# Reading an antibody interface, mutation by mutation

The target is the EfeO-type cupredoxin-like domain-containing protein from an unclassified Methylocystis, and the binder is an antibody Fv, with each chain numbered sequentially from its first residue.

Target sequence: MIFGTKLSLRAYVLAALAASTPLSAEDVAEVSIQNSAFEPADVNVKSGTRVLFHNKDQVPHSIVGETGGREIFRSPDQVGEEETYAVVLSNIGEVNYYCGVHPGMKGKISVSK

Starting design, VH and VL: VH: QVQLVQSGAEVKKPGSSVKVSCKASGGDFSISAISWVRQAPGQGLEWMGWILPFKGKTNYAQKFQGRVIITADESSNTAYMELNSLKSEDTAVYYCAKPAGITIAGSGVKIILMFRIWGQGTMVTVSS VL: DIVLTQTPLSLPVSLGDQASISCRSSQSLVDSKGNTFLHWYLQKPGQSPKLLIYKVSRRYSGVPDRFSGSGSGTDFTLKISRVEAEDLGVYFCSQDTNDNGATFGAGTKLELK

A model of the two together, with the target as the first chain:
């Protein structure tokens, strides 16, 4: 970027660069996968929140989400150790989710306004 | 399948700047970090920094602090690495790479720098 | 910065040999949660690096079981039980223990006698 000789332009450009906001927990909801369980298993999010699944187990897992028996999302079949899968849920209501490899591993996402 | 495609080779003079691009395809660009790593000819690998495109959060290696600027454009799924005040020692292949996962807890971001996917590399030559 | 020292720098082999590569850290790589983020990459001639082993001993997806990693604290080893032609190239260890980013070893070239 070529700056003019004006300090005000530099201050404006620096202020624009400094306008970067810190990452906030309100923008993303994290679910850890550990000990063959989702933690937290039950999550409440606002419409449009990113739900981030982080596998901390050595074995791979998958995440399948359903509403009324209808699949809403499906991760890759193998989300490996230290890998993440993210989904954005916009429709208000409940999504039941589980690991496709271990169906007894399950939880719920409640999406509100 | 996630892929990283970088801009082409560049020849630069000492004192100038270079800006290398890295276009990601596949996956969720916004919440997926992009890291930059360089390799001088016949040398090992050096980590330069990363960006999380979501809200533009960055972290730079101390060696490059003040000379490197890493940015991202979510509309084009492209990350950029700009290195200023180039010296002959900056002649290297510059890679973008995707780390593994992220953890977002309170005000902190933990990036697991386990590089799963690499771009093809961009040769930058700095010579008089 | 955490310094990783690899030995040997060059390792000539015949196909079918066992190969062993050392990576030694200037300080312990065990983080505050007990994890050890020590990784291994292979860079074949004219190619980008590829992840082989993560977290000391975990084989990445698609990596043959002839590759194994071991070690703890400051001393780590990559072994190849029976070297094949496609294993030739430069091996790098790396670590990302602290929030200060990653560092790499200088590399070990595995090459035919």
């Amino acid at each position: 970027m070529i700056f003019g000789t004006k300090l005000s332009l530099r201050a404006y450009v620096l202020a624009a660069l400094a306008a970067s906001t810190p990452l906030s927990a309100e923008d993303v909801a994290e679910v850890s996968i550990q000990n063959s369980a989702f933690e937290p298993a039950d999550v409440n999010v606002k419409s449009g929140t990113r739900v981030l699944f982080h596998n901390k187990d050595q074995v791979p897992h998958s995440i399948v989400g359903e509403t009324g028996g209808r699949e809403i999302f499906r991760s890759p079949d193998q989300v490996g150790e230290e890998e993440t899968y993210a989904v954005v849920l916009s429709n208000i209501g409940e999504v039941n989710y589980y690991c496709g490899v271990h169906p007894g591993m399950k939880g719920k996402i409640s999406v509100s306004k | 399948q996630v892929q990283l495609v970088q801009s082409g080779a560049e020849v630069k003079k000492p004192g100038s700047s270079v800006k290398v691009s890295c276009k990601a395809s596949g996956g969720d660009f916004s919440i997926s970090a992009i890291s930059w790593v360089r390799q001088a000819p016949g040398q090992g690998l050096e980590w330069m920094g990363w960006i999380l495109p979501f809200k533009g959060k960055t972290n730079y290696a101390q060696k490059f602090q003040g000379r490197v600027i890493i940015t991202a454009d979510e509309s084009s799924n492209t990350a950029y690495m700009e290195l200023n005040s180039l010296k002959s020692e900056d002649t290297a292949v510059y890679y973008c790479a995707k780390p593994a996962g992220i953890t977002i807890a309170g005000s902190g971001v933990k990036i697991i720098l386990m590089f799963r996917i690499w771009g093809q590399g961009t040769m930058v030559t700095v010579s008089s | 910065d955490i310094v990783l020292t690899q030995t040997p720098l060059s390792l000539p082999v015949s196909l079918g040999d066992q190969a062993s590569i050392s990576c030694r850290s200037s300080q312990s790589l065990v983080d505050s949660k007990g994890n050890t983020f020590l990784h291994w990459y292979l860079q074949k001639p004219g190619q980008s690096p590829k992840l082989l082993i993560y977290k000391v001993s975990r084989r990445y997806s698609g990596v043959p079981d002839r590759f194994s990693g071991s070690g703890s604290g400051t001393d780590f080893t990559l072994k190849i039980s029976r070297v094949e032609a496609e294993d030739l190239g430069v091996y790098f260890c790396s670590q990302d223990t602290n929030d200060n980013g990653a560092t790499f070893g200088a590399g070990t070239k595995l090459e035919l006698k």

Every structure and outcome below is computed by a prediction model, and none has been confirmed by experiment.

## 1. VH I31->M

VH I31 sits in CDR-H1, where its side chain rests against R50 and A86 of the target. The mutation replaces it with methionine, which is also nonpolar but longer and more flexible.

The predicted affinity conferred by I31->M exceeds that of the starting design, so M31 is carried forward. In the model, M31 still touches R50 and A86 and now reaches V28 and L52 as well. The likely reason is that the longer side chain covers more of this largely nonpolar patch.

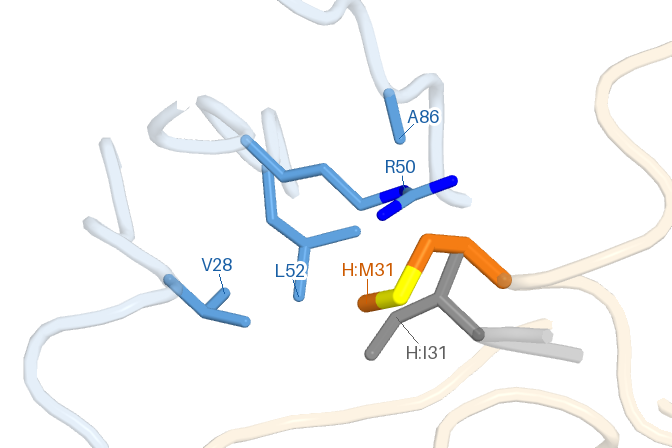
Close-up of VH I31->M near target residues V28, R50, L52 and A86, with the old side chain in gray, the new one in orange and the target's residues in blue. In every panel, a dashed line is a polar contact in that particular model; the discussion ignores those that don't recur across predictions.

## 2. VH K55->H, VH I102->P and VL R58->F

Three mutations arrive together. VH K55, in CDR-H2, forms a salt bridge with target D27. VH I102, in CDR-H3, lies against L52. VL R58, in CDR-L2, packs against Q58 and forms a salt bridge with E81.

Following these mutations, the binder is predicted to bind the target far more weakly, and the working design stays as it was. The model finds no reliable placement for the variant, so there are no new contacts to read. One plausible cause is lost charge pairing: phenylalanine is uncharged and histidine is often neutral, while D27 and E81 are acidic. The proline may also contribute, and the three effects cannot be separated.

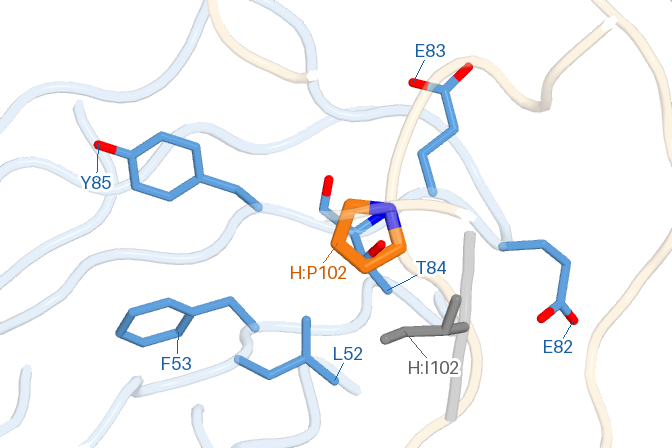
Close-up of VH I102->P, laid onto the earlier design's pose, with target residues L52, F53, E82, E83, T84 and Y85.

## 3. VH M31->F, VH T103->Y and VH I104->F

Each of these mutations introduces an aromatic ring. VH M31 touches V28, R50, L52 and A86 of the target. In CDR-H3, VH T103 hydrogen-bonds to E30, while VH I104 packs against V28 and E30 and its backbone hydrogen-bonds to E30.

On this prediction, the three mutations together would make binding far weaker, and none is kept. The model cannot place the variant with confidence. The rings at 103 and 104 are much bulkier than the side chains they replace and may not fit, though the result does not show which mutation does the damage.

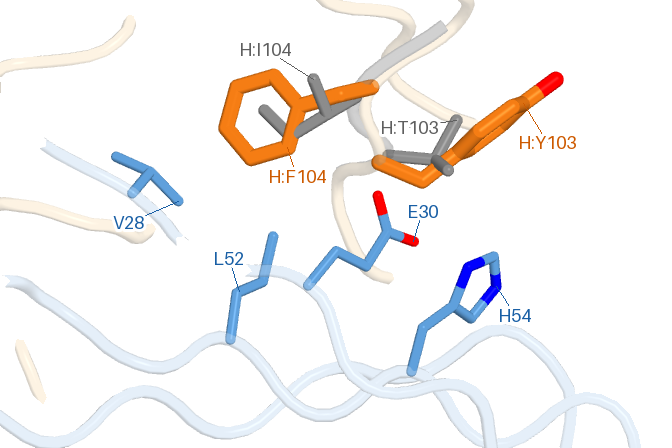
Close-up of VH I104->F and VH T103->Y, laid onto the earlier design's pose, with target residues V28, E30, L52 and H54.

## 4. VH T103->Y and VL Y54->H

VH T103 hydrogen-bonds to target E30. VL Y54, a framework residue, packs against E81 and hydrogen-bonds to it. This design changes them to tyrosine and histidine.

When introduced into this binder, the pair is predicted to impair binding to the target, and the working design is unchanged. VH Y103 now packs against target H54 and hydrogen-bonds to E82, giving up E30. The new VL histidine still packs against E81 but loses its hydrogen bond. The whole pose shifts: VH M114 gains contact with E82, while VH I112 and VL F37 lose theirs. The hydrogen bonds given up may outweigh the one gained, but the two mutations share the result.

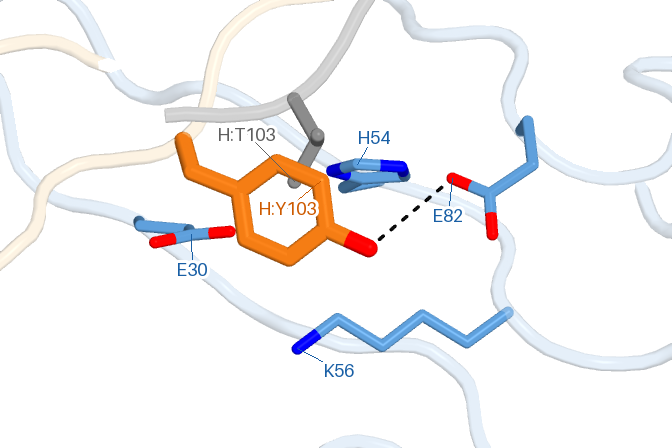
Close-up of VH T103->Y with target residues E30, H54, K56 and E82.

## 5. VH I104->F and VH I112->P

Both positions lie in CDR-H3. VH I104 packs against V28 and E30 of the target and forms a backbone hydrogen bond to E30. VH I112 packs against E82.

Once both mutations are in the sequence, affinity is predicted to be much lower, and the working design keeps its two isoleucines. Again the model offers no trustworthy pose. Phenylalanine may be too large at 104, and proline, which restricts the backbone, may disturb the loop at 112. Either could be responsible.

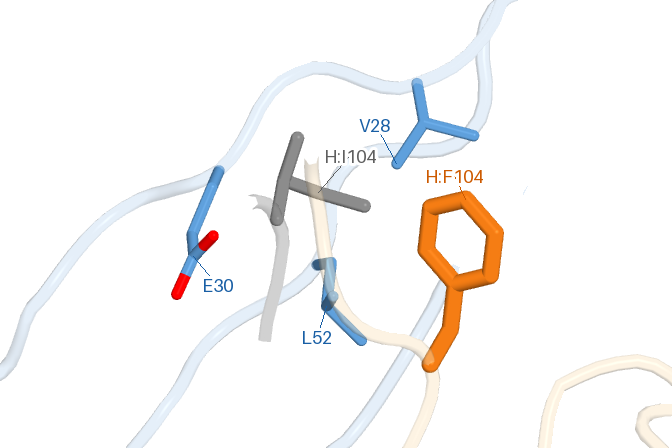
Close-up of VH I104->F, laid onto the earlier design's pose, with target residues V28, E30 and L52.

## 6. VH K55->R

This mutation stands alone. VH K55 forms a salt bridge with target D27, and arginine keeps the positive charge on a larger side chain.

The predicted affinity conferred by K55->R trails that of the working design, so lysine remains. R55 turns to E26, packing against it and hydrogen-bonding to its backbone, and the salt bridge with D27 is gone. Elsewhere, VL F37 loses its contact with E82. The lost charge pairing with D27 is a likely reason: the same charge does not guarantee the same partner.

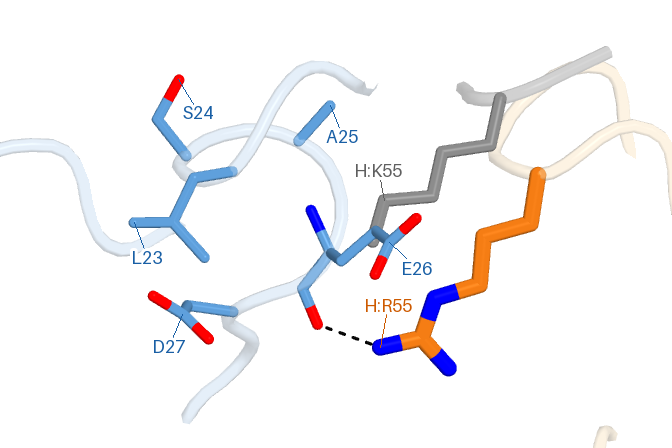
Close-up of VH K55->R with target residues L23, S24, A25, E26 and D27.

## 7. VH S30->T, VH F54->N and VH R116->N

VH S30, in CDR-H1, hydrogen-bonds to target R50. VH F54, in CDR-H2, packs against D27, V28 and R50. VH R116, in CDR-H3, packs against E83 and forms a salt bridge with it.

Following these mutations, the binder is expected to bind the target far more weakly, and all three are dropped. No dependable pose emerges. Asparagine supplies neither the aromatic surface of F54 nor the positive charge of R116, which may explain much of the loss. Threonine at 30 is a milder change, but its share is unknown.

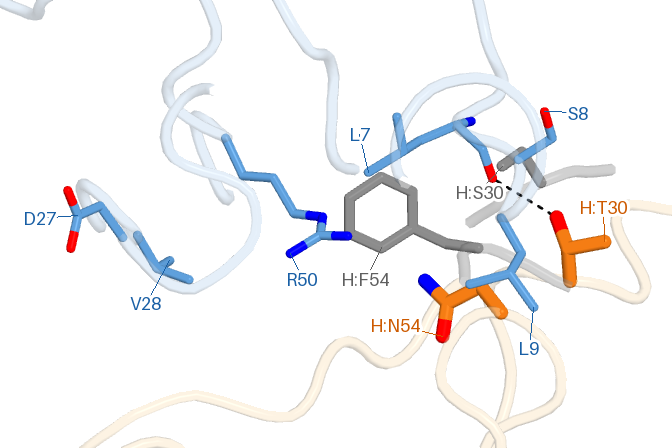
Close-up of VH F54->N and VH S30->T with target residues L7, S8, L9, D27, V28 and R50.

## 8. VH F54->D and VH I102->F

VH F54 packs against D27, V28 and R50 of the target, and VH I102 against L52. Here the first becomes a small acidic residue and the second a large aromatic one.

On this prediction, the two mutations would make binding far weaker, and the working design stands. The model does not settle on a pose. Aspartate removes the nonpolar ring and places a negative charge near acidic D27, a plausible source of trouble, although the bulkier side chain at 102 may matter as well.

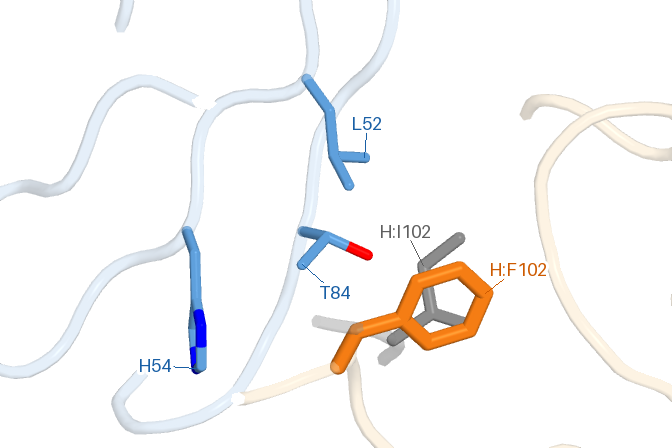
Close-up of VH I102->F, laid onto the earlier design's pose, with target residues L52, H54 and T84.

## 9. VH L113->F and VL F37->W

VH L113, in CDR-H3, makes no lasting contact with the target. VL F37, in CDR-L1, packs against E82. Both mutations install a larger aromatic side chain.

When introduced into this binder, the pair is predicted to improve binding to the target, and both mutations are carried forward. F113 still makes no steady contact, and W37 still packs against E82. The pose shifts around them: VH K57 now touches T21, VH I112 touches H54, and VH A100 moves from E82 to E83. These contacts do not show which mutation helps, or why.

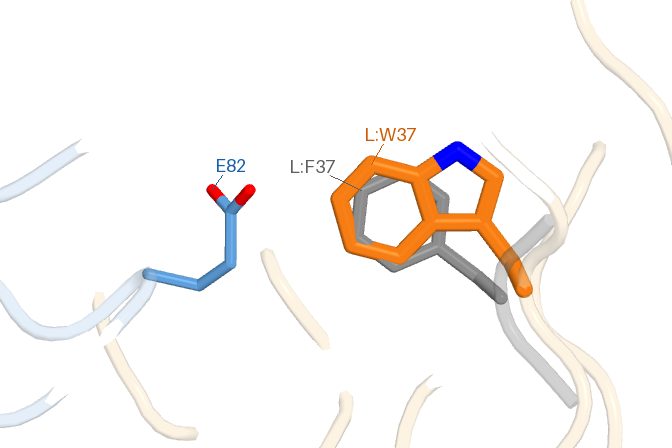
Close-up of VL F37->W, with the old binder laid onto the new pose, near target residue E82.

## 10. VH S107->E, VH M114->I and VH R116->K

All three positions are in CDR-H3. VH S107 only grazes P22 and L23 of the target. VH M114 packs against E82, and VH R116 packs against E83 and forms a salt bridge with it.

Once these mutations are in the sequence, affinity is predicted to be higher, and all three join the working design. E107 packs against P22, and its backbone hydrogen-bonds to the backbone of L23. I114 and K116 keep their predecessors' contacts. Elsewhere, VH I104 gains L52 and VL K55 packs against E82. The longer side chain at 107 may help by reaching P22, but the gain belongs to the trio.

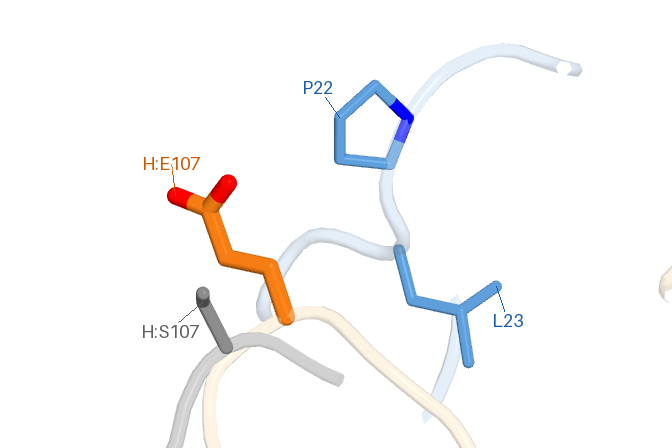
Close-up of VH S107->E with target residues P22 and L23.

## 11. VH K55->R, VH A105->N and VH E107->S

VH K55 now packs against L23 and D27 of the target and keeps its salt bridge with D27. VH A105 makes no steady contact. VH E107 packs against P22 and pairs with L23 through the backbone.

The modelled affinity conferred by these mutations trails that of the working design, which is retained. R55 keeps the salt bridge and the contact with L23 but no longer packs against D27. N105 touches nothing steadily, and S107 loses both of its predecessor's contacts. Those losses at 107 are a reasonable suspect, though not an isolated one.

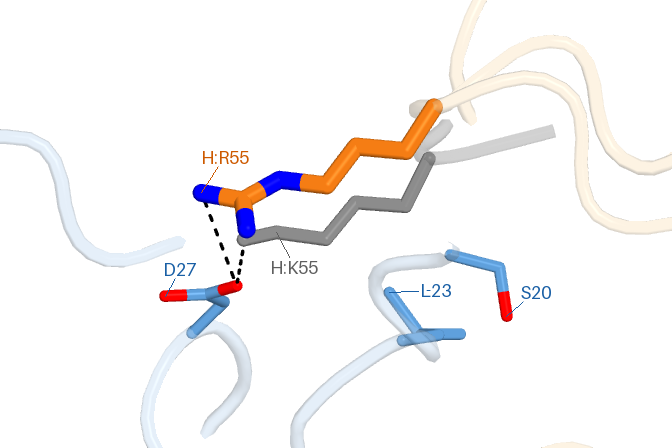
Close-up of VH K55->R with target residues S20, L23 and D27.

## 12. VH I102->V and VH K116->R

VH I102 packs against target L52, and its backbone hydrogen-bonds to T84. VH K116 packs against E83 and forms a salt bridge with it.

Following these mutations, the binder is predicted to bind the target more weakly, so isoleucine and lysine stay. V102 keeps the backbone hydrogen bond but loses L52, while R116 preserves both contacts with E83. Nearby, VH M31, T103 and I104 pick up L52, H54 and L23 respectively, but M31 loses V28, T103 loses its hydrogen bond to E30, and VH K57 loses L23. The smaller valine probably leaves L52 less well covered.

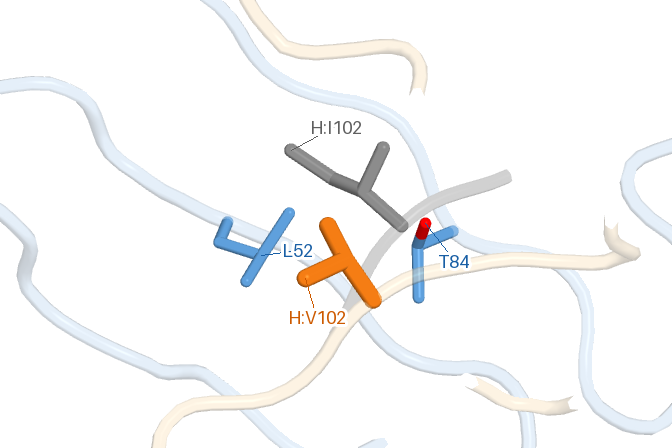
Close-up of VH I102->V with target residues L52 and T84.

## 13. VH G108->N

VH G108, in CDR-H3, comes only fleetingly near target L23. Asparagine gives this position a polar side chain.

On this prediction, G108->N would make binding no different, and the working design keeps glycine. N108 finds no steady partner, and VH K57 loses its contact with L23. The side chain at 108 probably matters little because it meets so little of the target.

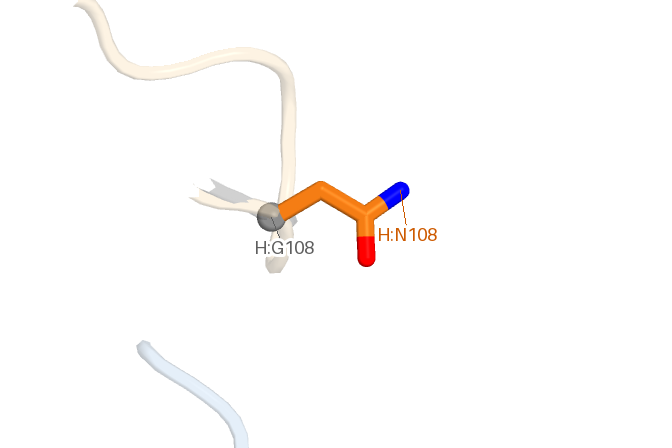
Close-up of VH G108->N, where no target residue is close enough to be drawn.

## 14. VH K57->Y

VH K57, in CDR-H2, packs against target L23, and its side chain hydrogen-bonds to the backbone of T21. Tyrosine exchanges the charge for an aromatic ring that can still hydrogen-bond.

When introduced into this binder, K57->Y has essentially no predicted effect on binding to the target, and lysine stays. Y57 packs against T21, P22 and L23 and hydrogen-bonds to the backbone of all three. The contacts do not explain why this larger set brings no gain.

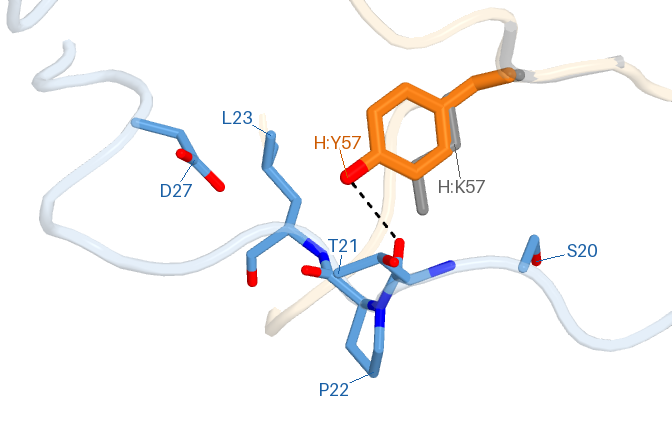
Close-up of VH K57->Y with target residues S20, T21, P22, L23 and D27.

## The final design

The best design carries VH I31->M, S107->E, L113->F, M114->I and R116->K, together with VL F37->W. Its predicted binding is far stronger than that of the starting design, though the modelled interface earns only moderate confidence.

Final design, VH and VL: VH: QVQLVQSGAEVKKPGSSVKVSCKASGGDFSMSAISWVRQAPGQGLEWMGWILPFKGKTNYAQKFQGRVIITADESSNTAYMELNSLKSEDTAVYYCAKPAGITIAGEGVKIIFIFKIWGQGTMVTVSS VL: DIVLTQTPLSLPVSLGDQASISCRSSQSLVDSKGNTWLHWYLQKPGQSPKLLIYKVSRRYSGVPDRFSGSGSGTDFTLKISRVEAEDLGVYFCSQDTNDNGATFGAGTKLELK

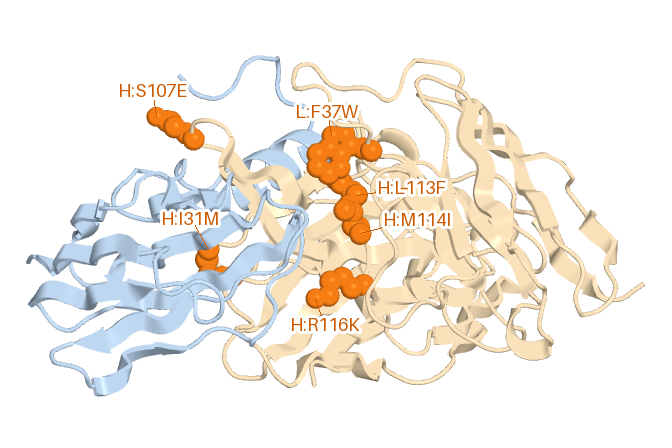
The whole final complex, with the target in pale blue, the binder in pale orange and the side chains that differ from the starting design as orange spheres.

## What this target wants from a binder

The predictions favor a binder that matches two features of the target: a patch around V28, R50, L52 and A86, and the acidic residues D27, E81, E82 and E83.

For the patch, they favor a long, flexible nonpolar side chain at VH 31, where methionine alone improves on isoleucine. They also favor phenylalanine at VH 54 and isoleucine at VH 102 and 104. Polar or acidic replacements at 54, proline, phenylalanine or valine at 102, and phenylalanine at 104 all appear in weaker designs, though always with other mutations. Threonine at VH 103 is likewise preferred to tyrosine, with the same doubt.

For the acidic residues, the predictions favor lysine at VH 55. Arginine is weaker there even on its own, so charge is not the only requirement. A positive charge at VH 116 suits E83, and lysine and arginine make the same contacts there. VL R58 pairs with E81, and its only replacement, an uncharged one, belongs to a much weaker design.

Glutamate at VH 107 and tryptophan at VL 37 come with gains, but neither is proven alone. VH 57 and 108 tolerate the single changes tried. The main things to avoid are losing positive charge opposite the acidic residues, adding bulk at VH 103 or 104, and placing proline in CDR-H3, with the caution that the evidence for each comes from combined mutations.